# Designing a minibinder for the FAD:protein FMN transferase of Amnimonas aquatica

The site on this transferase posed a mixed chemical problem. An exposed strand offered backbone groups in need of hydrogen-bond partners, while greasy side chains lay among charged ones nearby. A 69-residue minibinder had to cover the nonpolar surface without stranding the polar groups.

Target sequence: MGEGAGVDDLAATLESLGVRDYLVGVAGSLRSLGRRPDGRTWQLAIEQPDGSGRPAQLLDLPAGGAISTSGSYRNYFEADGVRYSHTIDPSTGRPITHRGVSVTVVSPDPADVTLADAWATALNVLGPERGLALAEARGIAAYFIERTDDGFRSRHSSAFEPFLKH

Starting binder: EYVIFTFSGHVLLMIPVKYKNKFYAIRVYYDDDGKKIEIYVKSDDDDDEFRKKLIKLALKYFKKLGYNI

Modelled complex:
């Protein structure tokens, strides 16, 4: 079962029970609608990829929405101190070689979670250079985190700007 | 205040909801060692029928995802 389809099925089930305010997530894909009990929007963040648990960027989805993150920094296993798992480039059948760590795609339409998942996966494979260029060309709201010599940095498409929260 | 990350490799399922002005949250995740799957439940009212329904829903759906419980 795909993450997006799982999110949609769960959201539909919650709605059938009369739930109109939720944030449902399956792995890296999320669908939100409504508000918290205190009247504020659901508080979402993109995680720093350094294992600290700190946010890299807070998000604002005031009318709900769909969010999907694809990345490799927590989808690995280690054996004998060696990290083995990376996202596989489907054109080569081998691990990706760019420095991108994660890509988060958002949409203000909660129904777009499967589409956001597909874009996040594709953009993660392309990496921040090619992926950001594609996101700009297609108007996709995408946020990239990439590894640097000193840590991590982020870049985002212009379509992502409305979802930034300070 | 409740902060929910969009990507966390150890969280498999999460269901924070507001229902009849009460807060409920379920998270299903791998523990720190990555060996066990754990369920965390938070609710404003620990003794109500919706909480019980939500837990059952989370467990049923988690099994549909193909993970072992």
């Amino acid at each position: 079962m795909g993450e997006g389809a799982g999110v949609d099925d769960l959201a539909a089930t919650l709605e059938s029970l009369g739930v109109r305010d939720y944030l449902v997530g399956v792995a890296g894909s999320l669908r939100s609608l409504g508000r918290r009990p205190d009247g504020r929007t659901w508080q979402l963040a993109i995680e720093q990829p350094d294992g600290s648990g700190r946010p890299a960027q807070l998000l604002d989805l005031p009318a709900g929405g769909a969010i999907s993150t694809s990345g490799s920094y927590r989808n690995y296993f280690e054996a004998d101190g060696v990290r083995y798992s990376h996202t596989i480039d489907p054109s080569t059948g081998r691990p990706i070689t760019h420095r991108g760590v994660s890509v988060t795609v958002v949409s203000p339409d909660p129904a777009d979670v499967t589409l956001a998942d597909a874009w996040a996966t594709a953009l993660n494979v392309l990496g921040p250079e090619r992926g950001l260029a594609l996101a700009e060309a297609r108007g996709i709201a995408a946020y990239f985190i990439e590894r640097t010599d000193d840590g991590f940095r982020s870049r985002h498409s212009s379509a992502f700007e409305p979802f930034l929260k300070h | 205040e409740y902060v929910i990350f969009t990507f966390s490799g150890h969280v498999l399922l999460m269901i924070p909801v507001k229902y009849k002005n009460k807060f409920y949250a379920i998270r299903v995740y791998y523990d720190d060692d990555g060996k066990k799957i754990e369920i965390y439940v938070k609710s404003d009212d620990d003794d109500d029928e919706f909480r019980k329904k939500l837990i059952k829903l989370a467990l049923k759906y988690f099994k549909k995802l193909g993970y072992n419980i």

All structures and outcomes here were computed, and none was measured experimentally.

Initially, the binder's first strand paired with the target from Asp21 to Ala27, its N-terminal loop ran along target Gln43 to Ala45, and its helix covered target Leu10, Thr13 and Leu14. Each variant was compared with the parent, the best design up to that point. Substitutions always refer to the binder.

## 1. p.Glu1Tyr + p.Ile4Asp + p.Ile15Val + p.Asn21Glu

When these substitutions were introduced, predicted binding declined sharply. The variant could not be placed reliably on the target. In the parent, Glu1 formed a salt bridge with target Arg40, Ile4 lay against Leu23 and Leu44, and Ile15 against Leu10 and Leu14, while Asn21 only grazed Pro37. Putting aspartate beside leucines was plausibly costly, but no single cause was isolated.

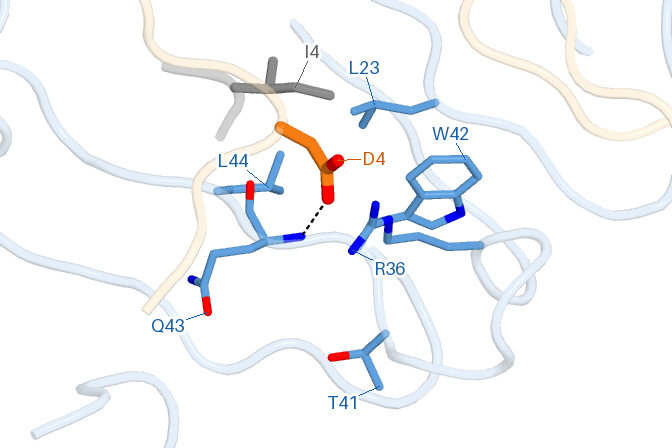
The p.Ile4Asp site near target Leu23, Gln43 and Leu44, with the old side chain gray, the new one orange and target residues blue. Only one of the repeated predictions is pictured each time, with dashes for its possible hydrogen bonds; some don't hold up in repeat predictions, and the text doesn't count them.

## 2. p.Glu1Asn + p.Met14Val + p.Phe23Met + p.Leu54Val

This combination greatly weakened predicted binding and gave no dependable pose. It removed the charge that paired with target Arg40, shortened the side chain reaching Gly25 and Leu30, and took away the ring against Pro37 and Trp42. Binder Leu54 had made only marginal contact.

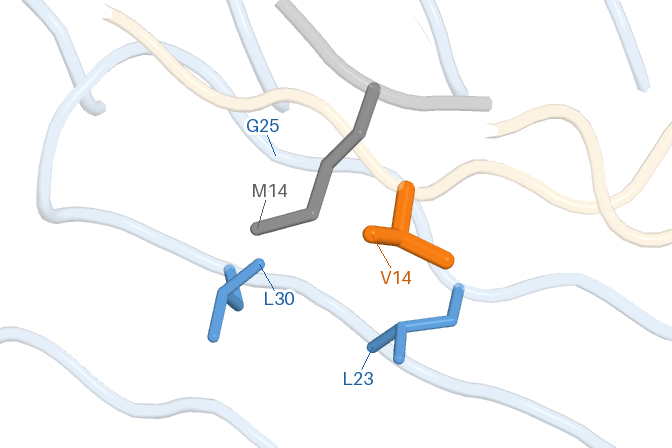
The p.Met14Val site, overlaid on the parent's pose, with target Leu23, Gly25 and Leu30.

## 3. p.Lys18Arg

Compared with the parent, the binder carrying p.Lys18Arg showed about the same predicted affinity. Arginine preserved the strand's salt bridge and backbone hydrogen bond to target Asp21 and added a bond to the Arg35 backbone. Contacts lost by binder Ile4 and Phe5 may have offset that addition.

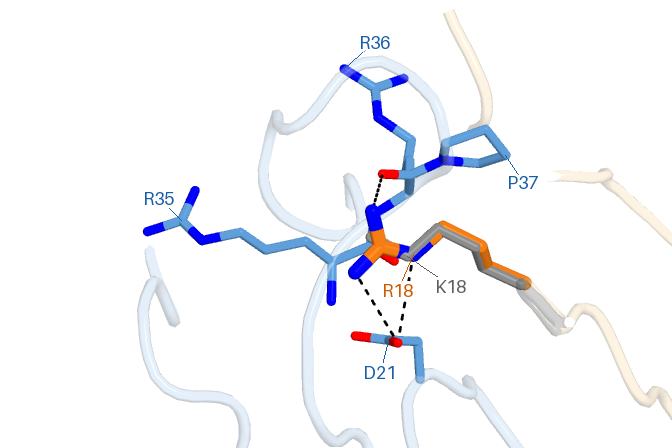
The p.Lys18Arg site with target Asp21, Arg35 and Pro37.

## 4. p.Lys18Ser

With p.Lys18Ser in the parent, modelled binding improved. Serine gave up the salt bridge to target Asp21 but kept the backbone bond, and it nestled against Arg36 and Trp42 as well as Pro37. A small neutral residue probably suited this arginine-flanked corner better than either long cation. This variant became the parent.

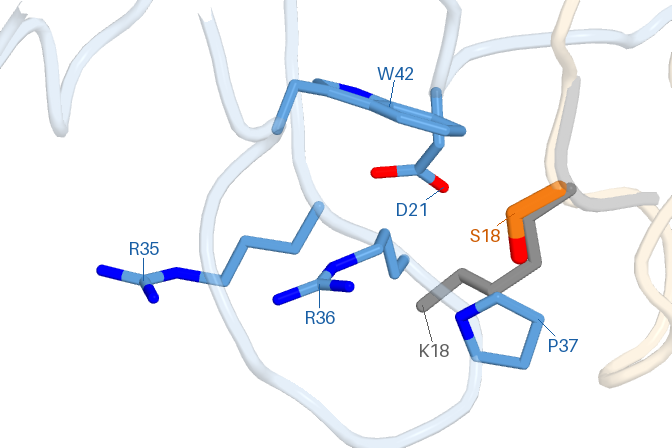
The p.Lys18Ser site with target Asp21, Arg36, Pro37 and Trp42.

## 5. p.Phe7Leu + p.Ile15Val

These substitutions weakened predicted binding severely. In the loop, Leu7 retained contact with target Thr69 but lost Tyr73. On the strand, Val15 touched target Leu14 and Val24 but no longer Leu10. Valine is one carbon shorter than isoleucine and may have left a gap, although either substitution could have contributed.

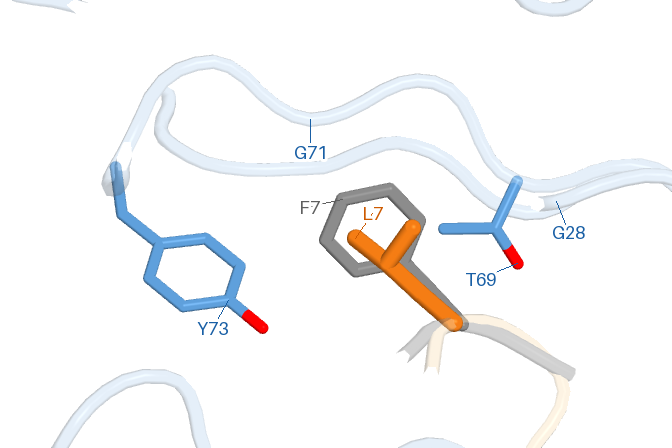
The p.Phe7Leu site with target Gly28, Thr69 and Tyr73.

## 6. p.Leu13Gln + p.Ile15Val + p.Phe50Gln + p.Tyr61Ile

Relative to the parent, this variant showed a large loss of predicted affinity. Its placement was uncertain. On the binder's helix, Phe50 had covered target Val19, and Tyr61 had rested on Asp9 and Leu10 while hydrogen bonding to the Gly6 backbone. Losing both rings, shortening Ile15 and making the peripheral Leu13 polar probably eroded the hydrophobic face.

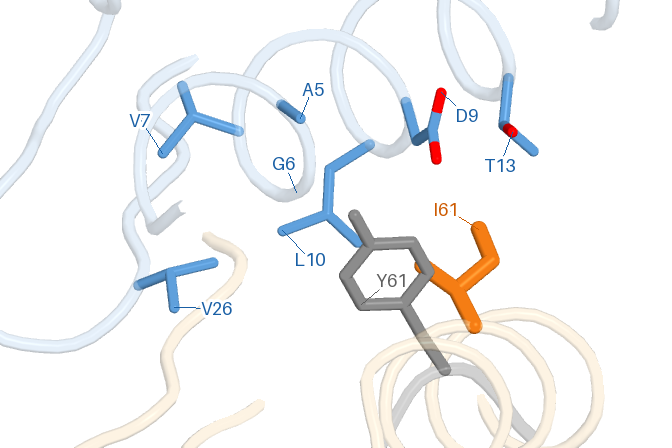
The p.Tyr61Ile site with target Gly6, Asp9 and Leu10.

## 7. p.Ile15Phe + p.Val17Lys + p.Leu57Tyr + p.Lys64Arg

When this set entered the parent, predicted binding fell steeply. No trustworthy pose emerged. Binder Ile15 and Leu57 had shared target Leu10 and Leu14, so two aromatic rings may have crowded that space. Lysine brought a charge where Val17 had met target Leu14, Val19 and Tyr22. Arg64 at least retained the charge needed to pair with target Asp9.

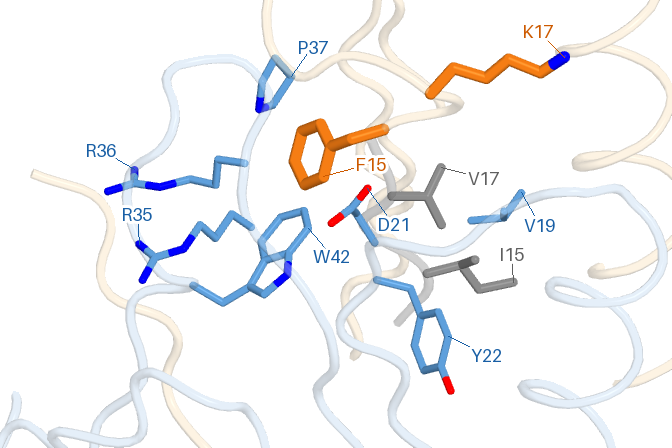
The p.Ile15Phe and p.Val17Lys sites, overlaid on the parent's pose, with target Val19, Asp21 and Tyr22.

## 8. p.Ile4Asp + p.Phe5Glu + p.Phe7Tyr + p.Gly9Ala

These loop substitutions greatly weakened modelled binding and left the pose unresolved. Ile4 had covered target Leu23 and Leu44, and Phe5 had lain over Ala45, Glu47, Arg54 and Pro55. Carboxylates there would be expensive to strip of water and might repel Glu47. The changes at positions 7 and 9, near target Tyr73, were chemically milder.

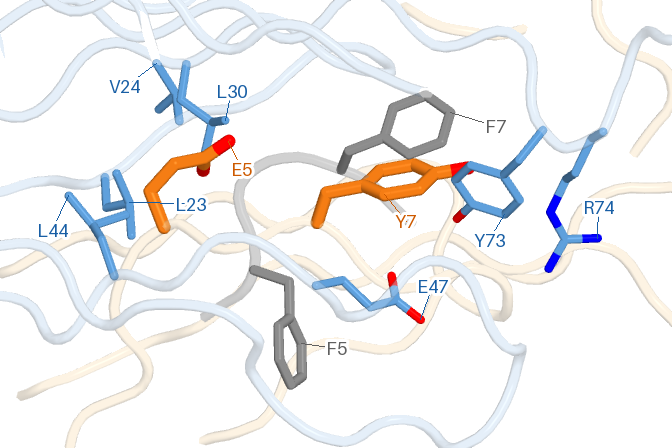
The p.Phe7Tyr and p.Phe5Glu sites, overlaid on the parent's pose, with target Leu44, Glu47 and Tyr73.

## 9. p.Tyr2Arg + p.Ile15Val

The binder carrying this pair showed far lower predicted affinity than the parent. It had no reliable pose. Tyr2 had only brushed target Arg36 and Gln43, though arginine there might have been repelled by Arg36. Every variant containing Val15 had fared badly, suggesting that isoleucine's reach to target Leu10 mattered, but that substitution was never tested alone.

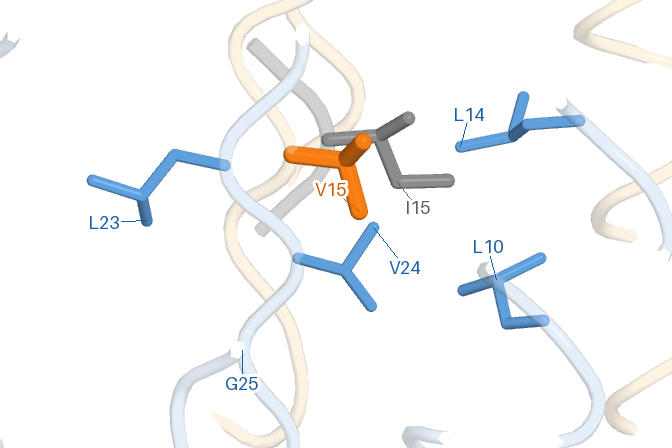
The p.Ile15Val site with target Leu10, Leu14 and Val24.

## 10. p.Leu13Ile + p.Pro16Val

Once these strand substitutions were introduced, predicted binding improved. Ile13 settled against target Val26, which leucine had scarcely reached. Val16 kept the backbone bond to target Leu23 and the contact with Trp42. Both new residues are β-branched and favor strands, and replacing proline restores a backbone NH, so a more regular strand was a plausible explanation.

Elsewhere, binder Tyr61 gained a hydrogen bond to target Asp9 and Phe7 met Gly28, while Thr6 lost its bond to Thr69. The pair was carried forward together.

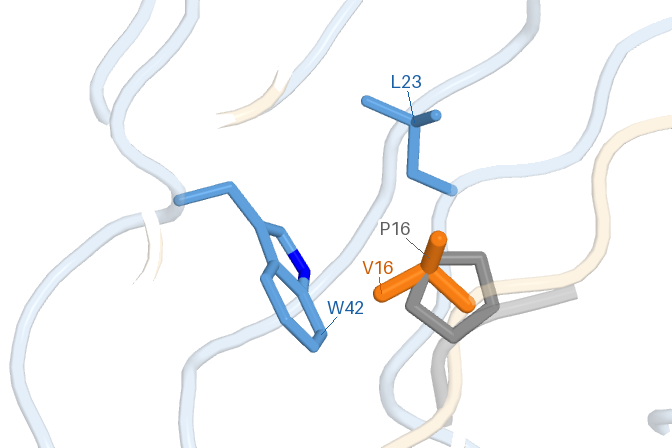
The p.Pro16Val site with target Leu23 and Trp42.

## 11. p.Phe7Ile + p.Asp32Leu

This pair left predicted binding essentially as it was. Position 7 traded target Ala27 and Gly28 for Thr69 and Ser102, while position 32 made no lasting contact in either form. Binder Thr6 gained a bond to target Glu47 as Ile4 lost one to Gln43, suggesting a loop that rearranged without net benefit.

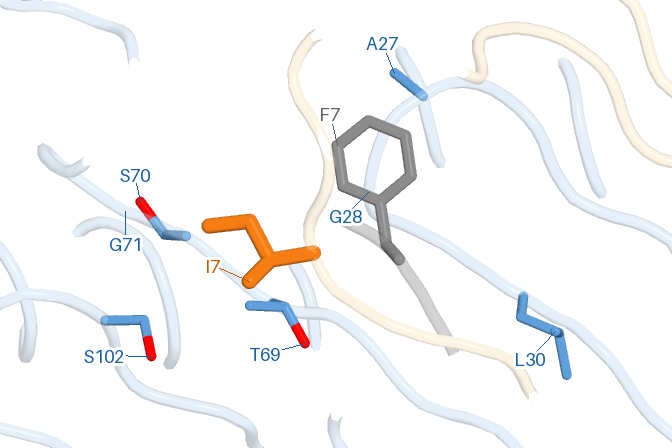
The p.Phe7Ile site with target Ala27, Gly28, Thr69 and Ser102.

## 12. p.Phe5Trp + p.Phe7Met + p.Phe23Tyr + p.Leu57Met

Against the parent, this variant showed little change in predicted affinity. Trp5 kept only target Ala45 and Pro55, Met7 hardly engaged the target, and Tyr23 kept Pro37 but lost Trp42. Met57 covered the same helix patch as leucine. The contacts did not explain why these losses cost so little.

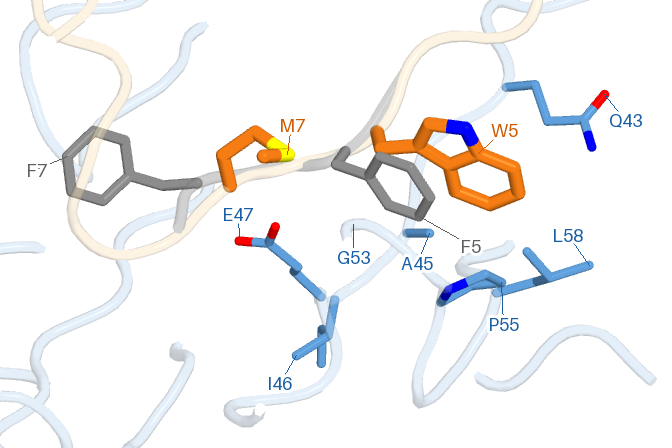
The p.Phe5Trp and p.Phe7Met sites with target Ala45, Glu47 and Pro55.

## 13. p.Leu12Gly

When p.Leu12Gly was introduced, modelled binding held steady. This strand position held target Ala27 through a backbone hydrogen bond, which glycine preserved, so the side chain appeared dispensable. A new salt bridge between binder Asp32 and target Arg74 brought no evident net gain.

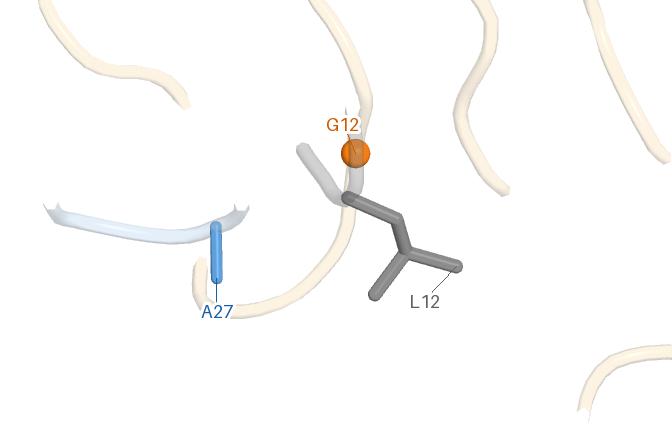
The p.Leu12Gly site with target Ala27.

## 14. p.Tyr2Phe + p.Phe7Tyr + p.Met14Leu + p.Leu54Tyr

These substitutions left predicted binding roughly unchanged. Leu14 reproduced methionine's contact with target Leu23 and its backbone bond to Gly25, and Tyr7 moved to Thr69 and Tyr73. Phe2 lost target Arg36. Tyr54 reached target Leu14 and Val19, but binder Phe50 let go of Val19, so one ring may simply have displaced another.

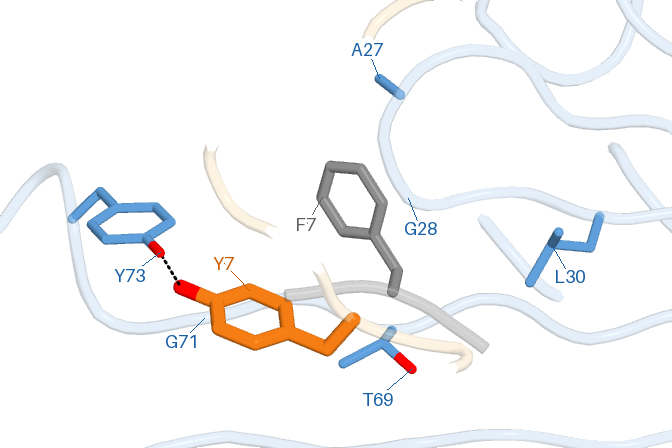
The p.Phe7Tyr site with target Gly28, Thr69 and Tyr73.

## 15. p.Phe7Trp

Compared with the parent, the binder carrying p.Phe7Trp showed similar predicted affinity. The larger ring left target Ala27 and spread across Gly28, Thr69, Gly71 and Tyr73. Broader coverage evidently did not suffice for a gain.

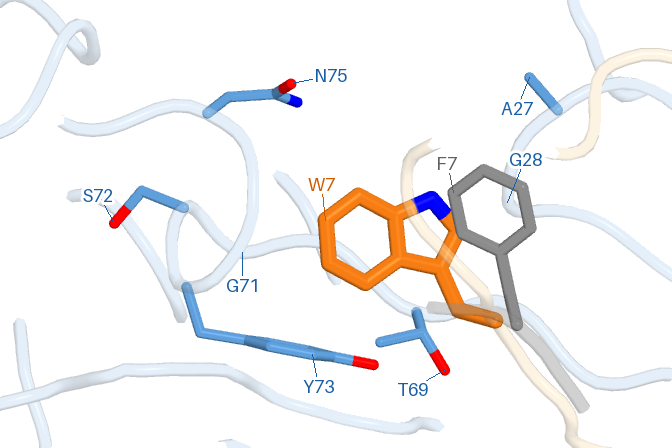
The p.Phe7Trp site with target Gly28, Thr69, Gly71 and Tyr73.

## 16. p.Phe7Gln

With p.Phe7Gln introduced, predicted binding stayed about level. Glutamine rested against target Thr69 instead of Ala27 and Gly28, and binder Thr6 lost its bond to the Ala45 backbone. Since phenylalanine, tryptophan and glutamine performed alike, position 7 probably contributed little in this loop arrangement.

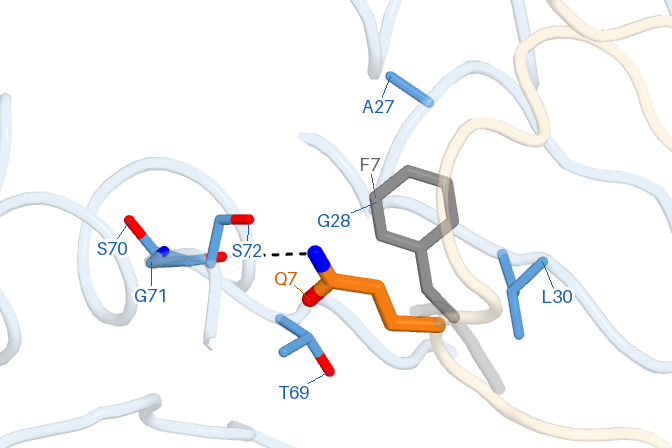
The p.Phe7Gln site with target Ala27, Gly28 and Thr69.

## 17. p.Val3Pro + p.Phe7Ile + p.Gly9Arg + p.Met14Arg

Together these substitutions strengthened predicted binding. Ile7 tucked against target Gly28, Leu30, Ala45 and Ile67 and formed a backbone bond with Ala45. Where glycine had done little, Arg9 made a salt bridge to target Glu3 and a hydrogen bond to the Thr69 backbone. Arg14 kept the strand bond to target Gly25 and lay along Leu23, while Pro3 largely withdrew from Gln43.

The loop appeared to slip by one residue: binder Phe5 took over Ile4's contacts with target Leu23, Gln43 and Ala45, and Ile4 turned toward Leu58. Ile7 had brought no gain in variant 11, so the benefit could not be assigned to it alone. The whole set was retained.

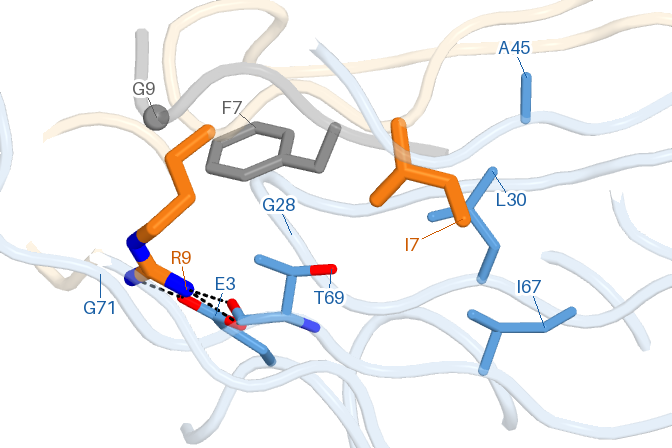
The p.Phe7Ile and p.Gly9Arg sites with target Glu3, Leu30, Ala45, Ile67 and Thr69.

## The resulting design

Variant 17 was the best overall, combining its own substitutions with p.Lys18Ser and p.Leu13Ile + p.Pro16Val. Its interface was modelled with confidence, and its predicted binding far exceeded that of the starting design.

Final binder: EYPIFTISRHVLIRIVVSYKNKFYAIRVYYDDDGKKIEIYVKSDDDDDEFRKKLIKLALKYFKKLGYNI

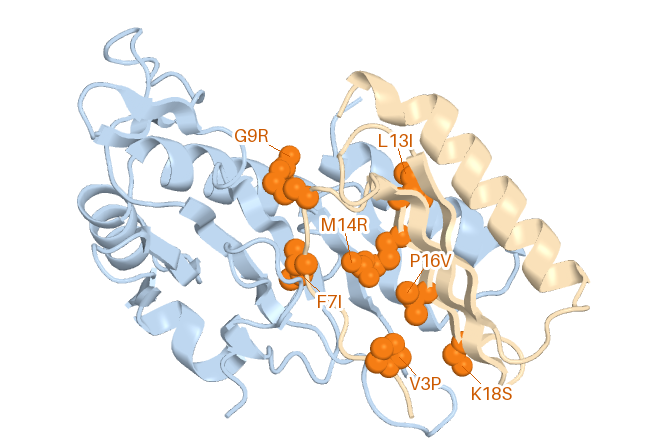
The final complex, with the target pale blue, the binder pale orange and side chains that differ from the start as orange spheres.

## What the target asked of a binder

The predictions favored a binder strand whose backbone paired with target Ala27, Gly25, Leu23 and Asp21 through positions 12, 14, 16 and 18. Side chains could vary at 12 and 14. Small, neutral serine was preferred at 18, and β-branched residues were favored jointly at 13 and 16.

They also favored a hydrophobic face of binder Ile15, Val17, Phe50, Leu57 (or methionine) and Tyr61 over target Leu10, Leu14 and Val19, with Tyr61 and Lys64 engaging Asp9 and an aromatic residue at 23 against Pro37. In the best loop, binder Phe5 and Ile7 combined nonpolar contact with backbone bonds to target Ala45, and Arg9 reached Glu3.

The changes to avoid, all inferred from combined substitutions, were acidic residues at binder positions 4 and 5, a shorter or bulkier residue at 15, and charged or polar replacements within the hydrophobic face.